The target is a DUF5615 domain-containing protein from Cyanophyceae, with the sequence MRILLDECAPRPLKRELADYEIRTVTEMGWSGKKNGALLRLMNQEGFTVLLTTDQNLRYQQNLEQMDVAVIVLIAPSNRLADLVPLIPGVRDVLRTITSGQVVEVGAEQNVGEVER

The starting binder is a nanobody (VHH) of 124 residues: QVQLQESGGGLVQAGGSLRLSCAASGRTSSINAMGWFRQAPGKEREFVAAIGKRYNIRYDADSVKGRFAISRDNAKNTVYLQMNSLKPEDTAVYYCAADETSGYKLRESKVDYWGQGTQVTVSS

Structure prediction before any mutation:
Amino acid sequence: MRILLDECAPRPLKRELADYEIRTVTEMGWSGKKNGALLRLMNQEGFTVLLTTDQNLRYQQNLEQMDVAVIVLIAPSNRLADLVPLIPGVRDVLRTITSGQVVEVGAEQNVGEVER
Amino acid sequence: QVQLQESGGGLVQAGGSLRLSCAASGRTSSINAMGWFRQAPGKEREFVAAIGKRYNIRYDADSVKGRFAISRDNAKNTVYLQMNSLKPEDTAVYYCAADETSGYKLRESKVDYWGQGTQVTVSS
């Protein structure tokens, strides 16, 4: 399993998953790539998990065809301090995530206010 | 030990919306994940969406991605399934499910509690 940390997330976050093979978009030289191009590059280089804060990836199609799964971090901000508390949840997801899945990990929302 | 009660099913035209609710009662502190399965006539029951207690881990089936949204109200021990852009293919009995044993993944064979089901019918 090779994990790609999206550039929208702080690079030091990868230290929290140092027991995995994890690389950043920046260290791969893929800064600024749009999601479709990024997924193609991931497939070519054997990355199977994208770890991101970009919530638009919830709607991404063709993930199974690219042999990619996406974990979307939902936090108050993209600051390291707001994302680190989500890492235990990310680890739970990494144990069972499969290609084509988009899994959200993050902050609680009160559903009663949204349902109107 | 845990009872699940669904509500919100009914008849709706294609393109319409419905919201399903599933209220959990009893020893709800033991529940780690809740979600929805559905079964159309003559078909196997299939996974729709789930939400985990820890870290709000959410995921859904490819067939409903972008159209359905699962959510939870912890104070009420209730999960919701907001169903938008409904299609005739979404016609099924929708079952609430709860699991005490897993962290977030809701597997049909591991479901500890089932609701009675609520009918959703989408007319063309």

Residues are numbered sequentially along each chain, not by an antibody scheme. The site lies mainly near the target's C-terminus, where a helix bearing P88, G89, D92, V93 and T96 turns into a strand, V102 to V105, followed by a loop, G106 to V111.

In the starting binder's CDR2, Y55 rests on target P88 and G89, and I57 on V93 and V105. Binder Y55 and R58 form main-chain hydrogen bonds with target G106 and E104, respectively; R58 adds a salt bridge to E104, and binder N56 bonds to the backbone of A107. From CDR3, Y104 contacts target V93 and hydrogen-bonds to T96, whose backbone is engaged by binder K105.

All structures and outcomes here are computational predictions, untested by experiment. Each trial makes one substitution in the best design so far, called the parent.

## Trial 1: I57Q

Predicted affinity increases with I57Q in CDR2. The isoleucine lies against target V93 and V105, whereas glutamine trades that packing for a hydrogen bond to D92 on the helix. Binder R54 also gains packing against target E108 and a main-chain hydrogen bond with Q109, so the benefit may come from the amide, from a better-seated CDR2, or both. This variant becomes the parent.

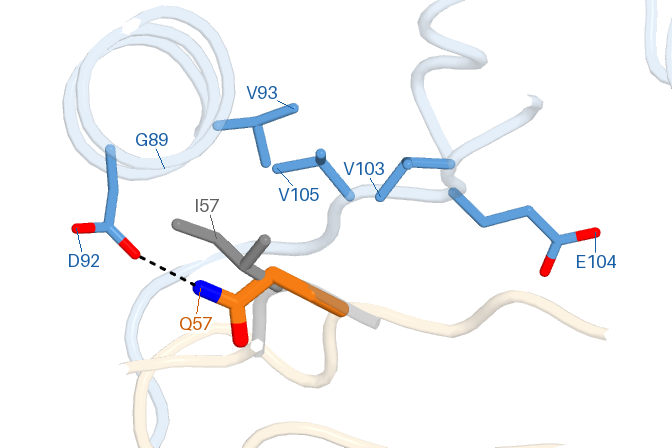
I57Q, with the old side chain in gray, the new one in orange, and target residues including D92, V93 and V105 in blue. Each close-up shows one of several predicted models, with close polar atoms joined by dashes; the text goes by what most predictions agree on, which may be fewer bonds.

## Trial 2: Y104V

Y104V, in CDR3, ranks far worse than the parent. The parent's tyrosine spans target V93 and V103 and hydrogen-bonds to T96; with valine, the binder cannot be placed reliably. Valine is hydrophobic but probably too short to bridge helix and strand, and its side chain cannot form a hydrogen bond. Y104 is retained.

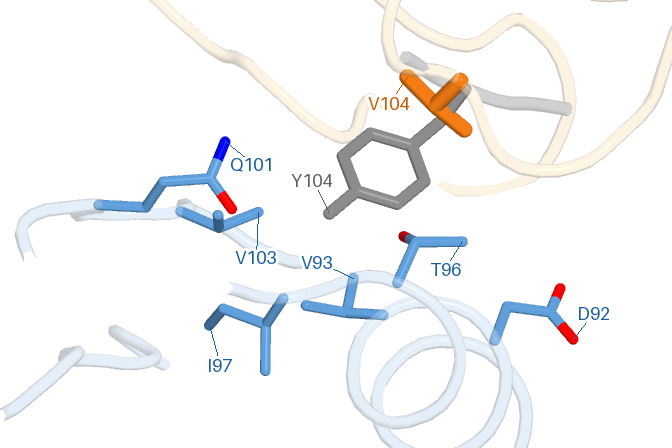
Y104V beside target V93, T96 and V103.

## Trial 3: Y55R

With Y55R in CDR2, predicted affinity falls sharply. Y55 covers target P88, G89 and E108 while its backbone pairs with G106, and the arginine variant has no dependable binding mode. Because glycine lacks a side chain, G89 plausibly offers a flat surface better suited to a ring than to a flexible, charged chain. The parent is unchanged.

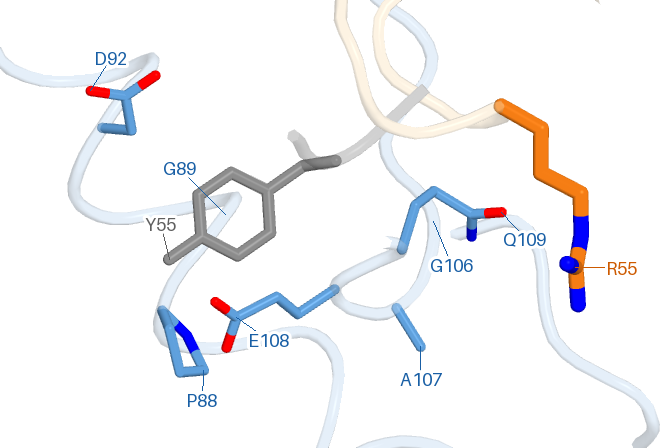
Y55R, superimposed on the parent's pose, near target P88, G89 and E108.

## Trial 4: R54L

The CDR2 substitution R54L is computed to be unfavorable. In the parent, R54 lies along target E108, forms a salt bridge with it, and pairs with Q109 through the main chain. Leucine preserves the packing and the backbone bond but lacks the charge, which suggests that the salt bridge contributes. Arginine stays.

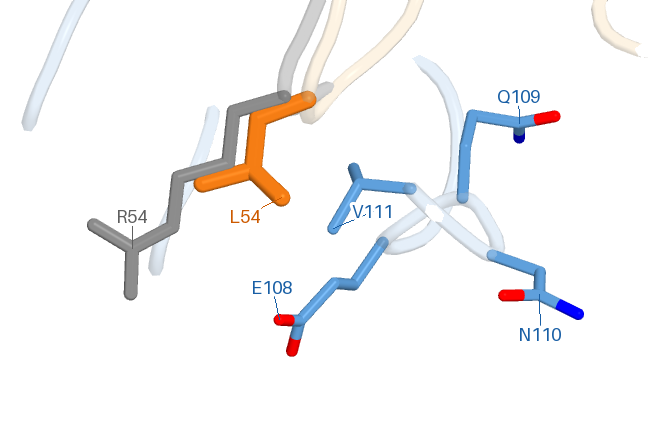
R54L and the target loop from E108 to V111.

## Trial 5: Y55H

Predicted affinity is much lower for Y55H. Tyrosine's contacts with target P88, G89 and E108 give way to a complex too uncertain to interpret. An aromatic ring alone therefore seems insufficient, perhaps because histidine is smaller and more polar than tyrosine. The substitution is discarded.

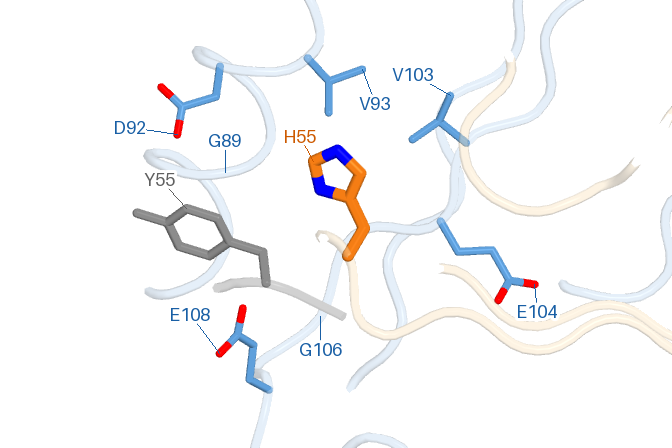
Y55H with target residues including G89, D92, G106 and E108.

## Trial 6: R54D

Reversing the charge with R54D greatly decreases predicted affinity. Where arginine pairs with target E108, aspartate would bring a like charge on a much shorter side chain. Repulsion and lost packing are both plausible, although the variant yields no trustworthy structure in which to check them. The parent stands.

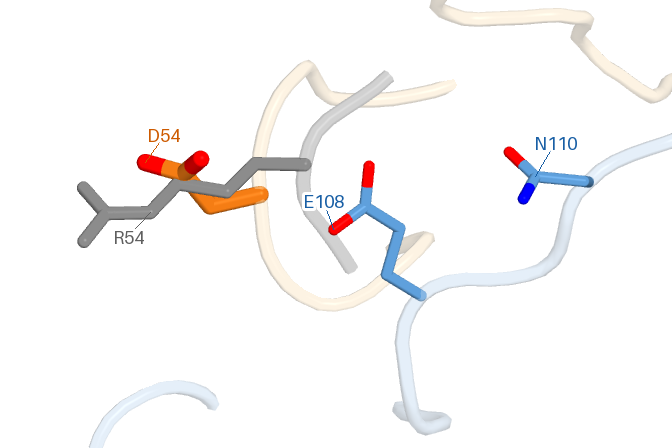
R54D with target E108 and N110.

## Trial 7: R54N

R54N ranks far worse, and the binder's placement is again uncertain. Asparagine is neutral, so repulsion from target E108 cannot explain this loss. Since leucine is also neutral and costs less, the likelier reading is that short polar side chains forfeit arginine's packing against E108 as well as its salt bridge. R54 is kept.

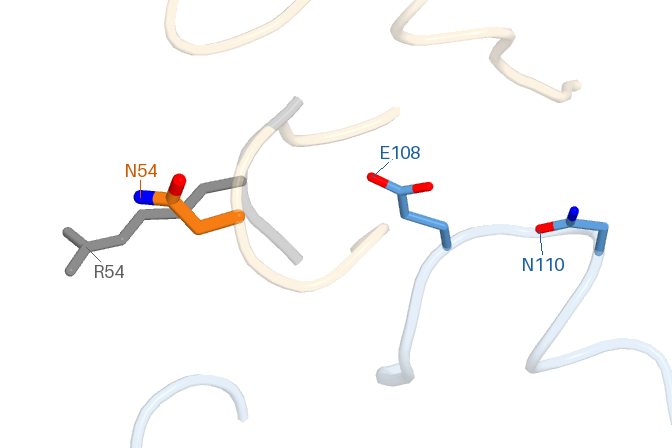
R54N alongside target E108 and N110.

## Trial 8: Y104R

In CDR3, Y104R is computed to be strongly unfavorable. Arginine has length and can donate hydrogen bonds, yet no well-defined complex emerges. Tyrosine's packing partners, target V93 and V103, are nonpolar and would probably compensate poorly for stripping water from a charged group. The parent keeps its tyrosine.

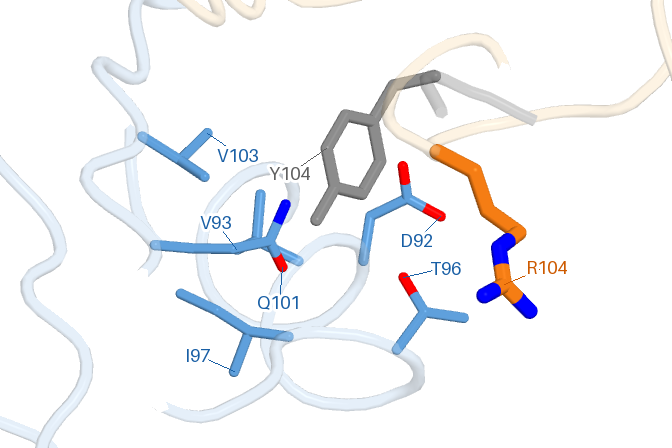
Y104R, overlaid on the parent's pose, beside target V93, T96 and V103.

## Trial 9: Y55D

Predicted affinity falls steeply with Y55D, and the variant is set aside. Its binding mode is unresolved, but aspartate offers little surface to replace the ring on target P88 and G89. It would also put a negative charge near E108, possibly an added penalty.

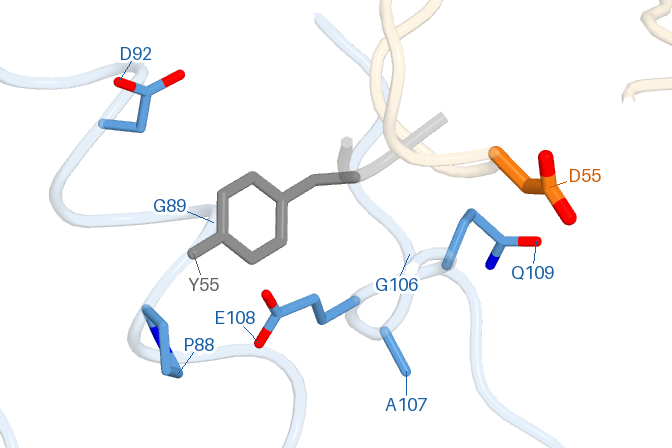
Y55D, placed on the parent's pose, with target P88, G89 and E108.

## Trial 10: Y55L

Y55L ranks far worse than the parent, which remains in place. Leucine is nonpolar, but it gives no reliable complex in place of tyrosine's fit on target P88, G89 and E108. Taken with arginine, histidine and aspartate, this suggests that the surface needs a broad, flat side chain rather than hydrophobicity alone.

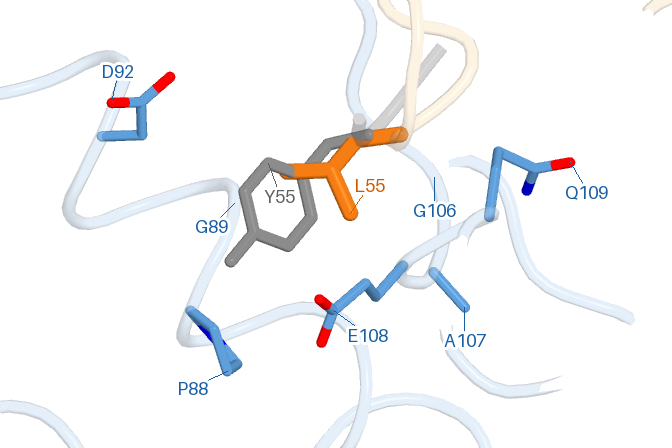
Y55L, superimposed on the parent's pose, beside target P88, G89 and E108.

## Trial 11: R54H

Predicted affinity is lower with R54H. Unlike arginine, histidine makes no persistent contact with the target, and the binder shifts. Binder Y55 loses its packing against target E108 and binder Q57 its bond to D92, while N56 of the binder regains a bond to the backbone of target A107. Position 54 thus appears to influence how its CDR2 neighbors sit. The contacts do not explain why histidine costs less than asparagine. R54 remains.

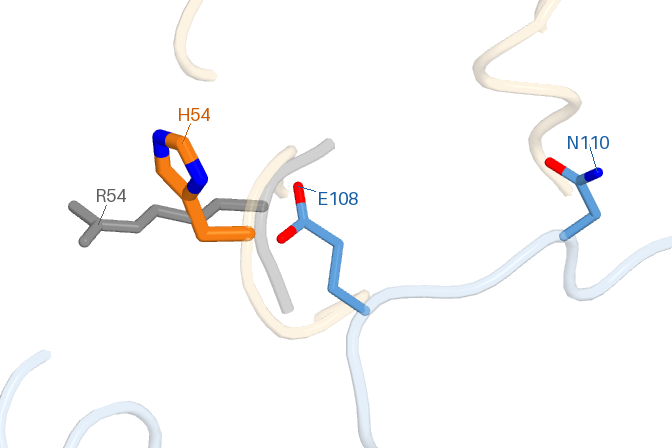
R54H with target loop residues E108 and N110.

## Trial 12: Y104W

Predicted affinity rises with Y104W in CDR3. Tryptophan preserves tyrosine's packing against target V93 and V103 and its hydrogen bond to T96, and extends the packing to D92, T96 and I97. The larger indole seems to fill the space between helix and strand more completely while still offering a hydrogen-bond donor. The new parent carries I57Q and Y104W.

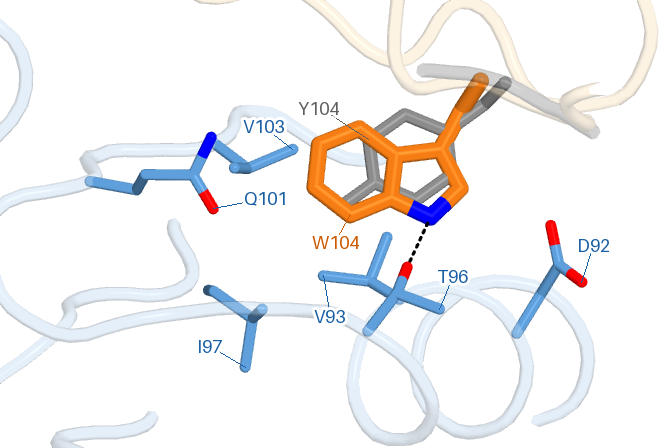
Y104W among target D92, V93, T96, I97 and V103.

## Trial 13: G103P

G103P, at the adjacent CDR3 position, ranks far better. Glycine has no lasting contact with the target, whereas proline rests against D92. Binder Q57 also gains packing against target V105, and binder W104 against Q101. Proline restricts a backbone that glycine leaves flexible, so it may hold CDR3 in a shape that suits the site, besides adding surface of its own. G103P is carried forward with the two earlier substitutions.

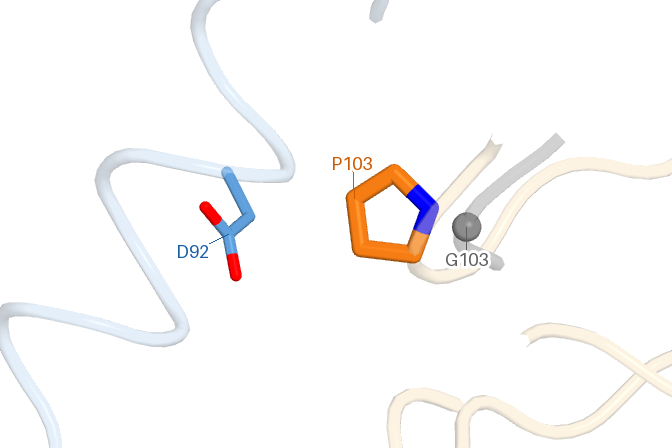
G103P next to target D92.

## Trial 14: P103Y

With P103Y, predicted affinity decreases markedly. Proline sits compactly against target D92, but the tyrosine variant cannot be positioned with confidence. Tyrosine removes the backbone constraint and adds bulk; as glycine also ranks below proline, the position seems to reward proline's geometry rather than size. P103 is retained.

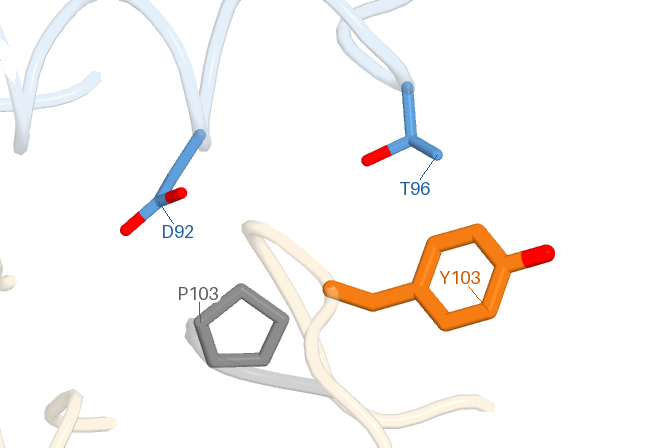
P103Y, overlaid on the parent's pose, near target D92 and T96.

## Trial 15: W104Y

The reversion W104Y is computed to be unfavorable. Tyrosine still contacts target V93 and V103 and bonds to T96, but it lacks tryptophan's packing against D92, T96, I97 and Q101, and the hydrogen bond that W104 makes in this parent to the D92 backbone. Binder Q57 recovers its bond to D92, evidently without making up the difference. Tryptophan's advantage thus holds with either glycine or proline before it, and it stays.

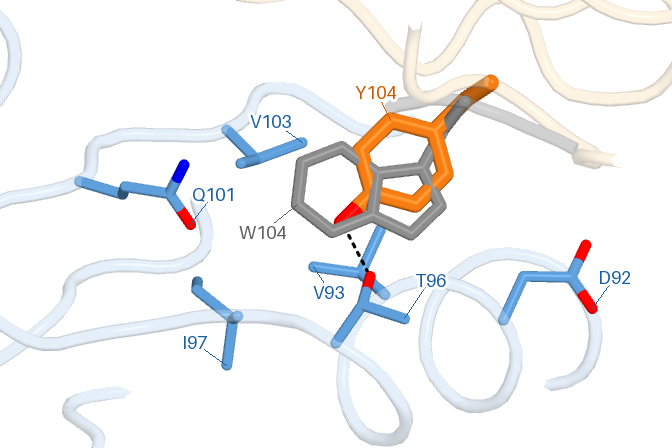
W104Y with target D92, V93, T96, I97, Q101 and V103.

## Trial 16: W104F

Predicted affinity is far lower with W104F, so the parent is kept. Phenylalanine touches target D92, V93 and V103 but loses the packing against T96, I97 and Q101, along with the hydrogen bonds to T96 and the D92 backbone. Binder Q57 again bonds to D92. Tyrosine differs from phenylalanine only by a hydroxyl and fares less badly, which points to the T96 hydrogen bond as an important contribution.

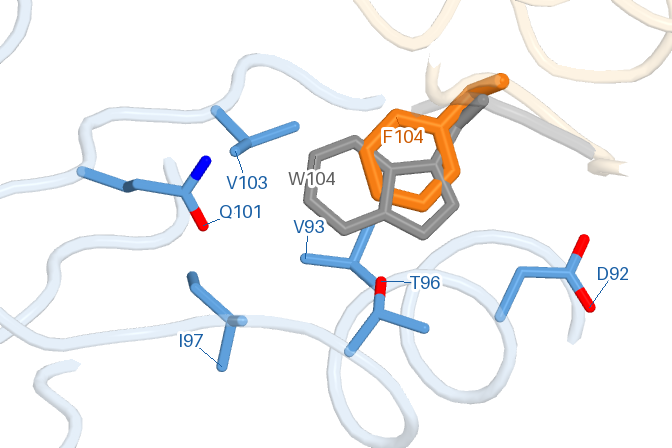
W104F beside target D92, V93, T96 and V103.

## The resulting design

The best design combines I57Q, G103P and Y104W. It ranks far better than the starting nanobody, and its interface is predicted with confidence. Its sequence is QVQLQESGGGLVQAGGSLRLSCAASGRTSSINAMGWFRQAPGKEREFVAAIGKRYNQRYDADSVKGRFAISRDNAKNTVYLQMNSLKPEDTAVYYCAADETSPWKLRESKVDYWGQGTQVTVSS

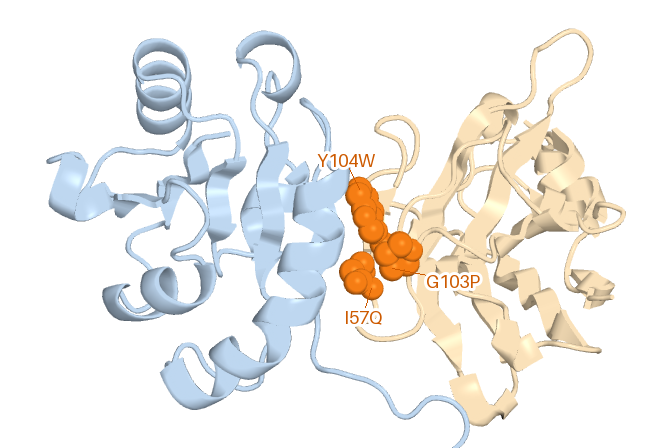
The whole complex, with the target in pale blue, the binder in pale orange, and the side chains introduced by I57Q, G103P and Y104W as orange spheres.

The predictions favor a binder that follows the target's strand and loop with CDR2 and covers the junction of helix and strand with CDR3. In CDR2, binder R54, Y55 and R58 make main-chain hydrogen bonds to target Q109, G106 and E104. Position 55 favors tyrosine's broad ring, and position 57 favors glutamine over isoleucine, although in the final model the glutamine lies against target V93 and V105 instead of bonding to D92. Position 54 favors arginine, whose packing against target E108 persists in that model while its salt bridge does not. Binder K53, N56, R58, Y59, K65 and K105 also contact the target, but their preferences are untested.

In CDR3, the predictions favor a rigid proline at 103 and, at 104, a large aromatic side chain that can hydrogen-bond, with tryptophan ahead of tyrosine. They argue most strongly against short polar or acidic residues at 54, smaller or charged replacements for Y55, glycine or tyrosine at 103, and a small, positively charged or purely nonpolar side chain at 104.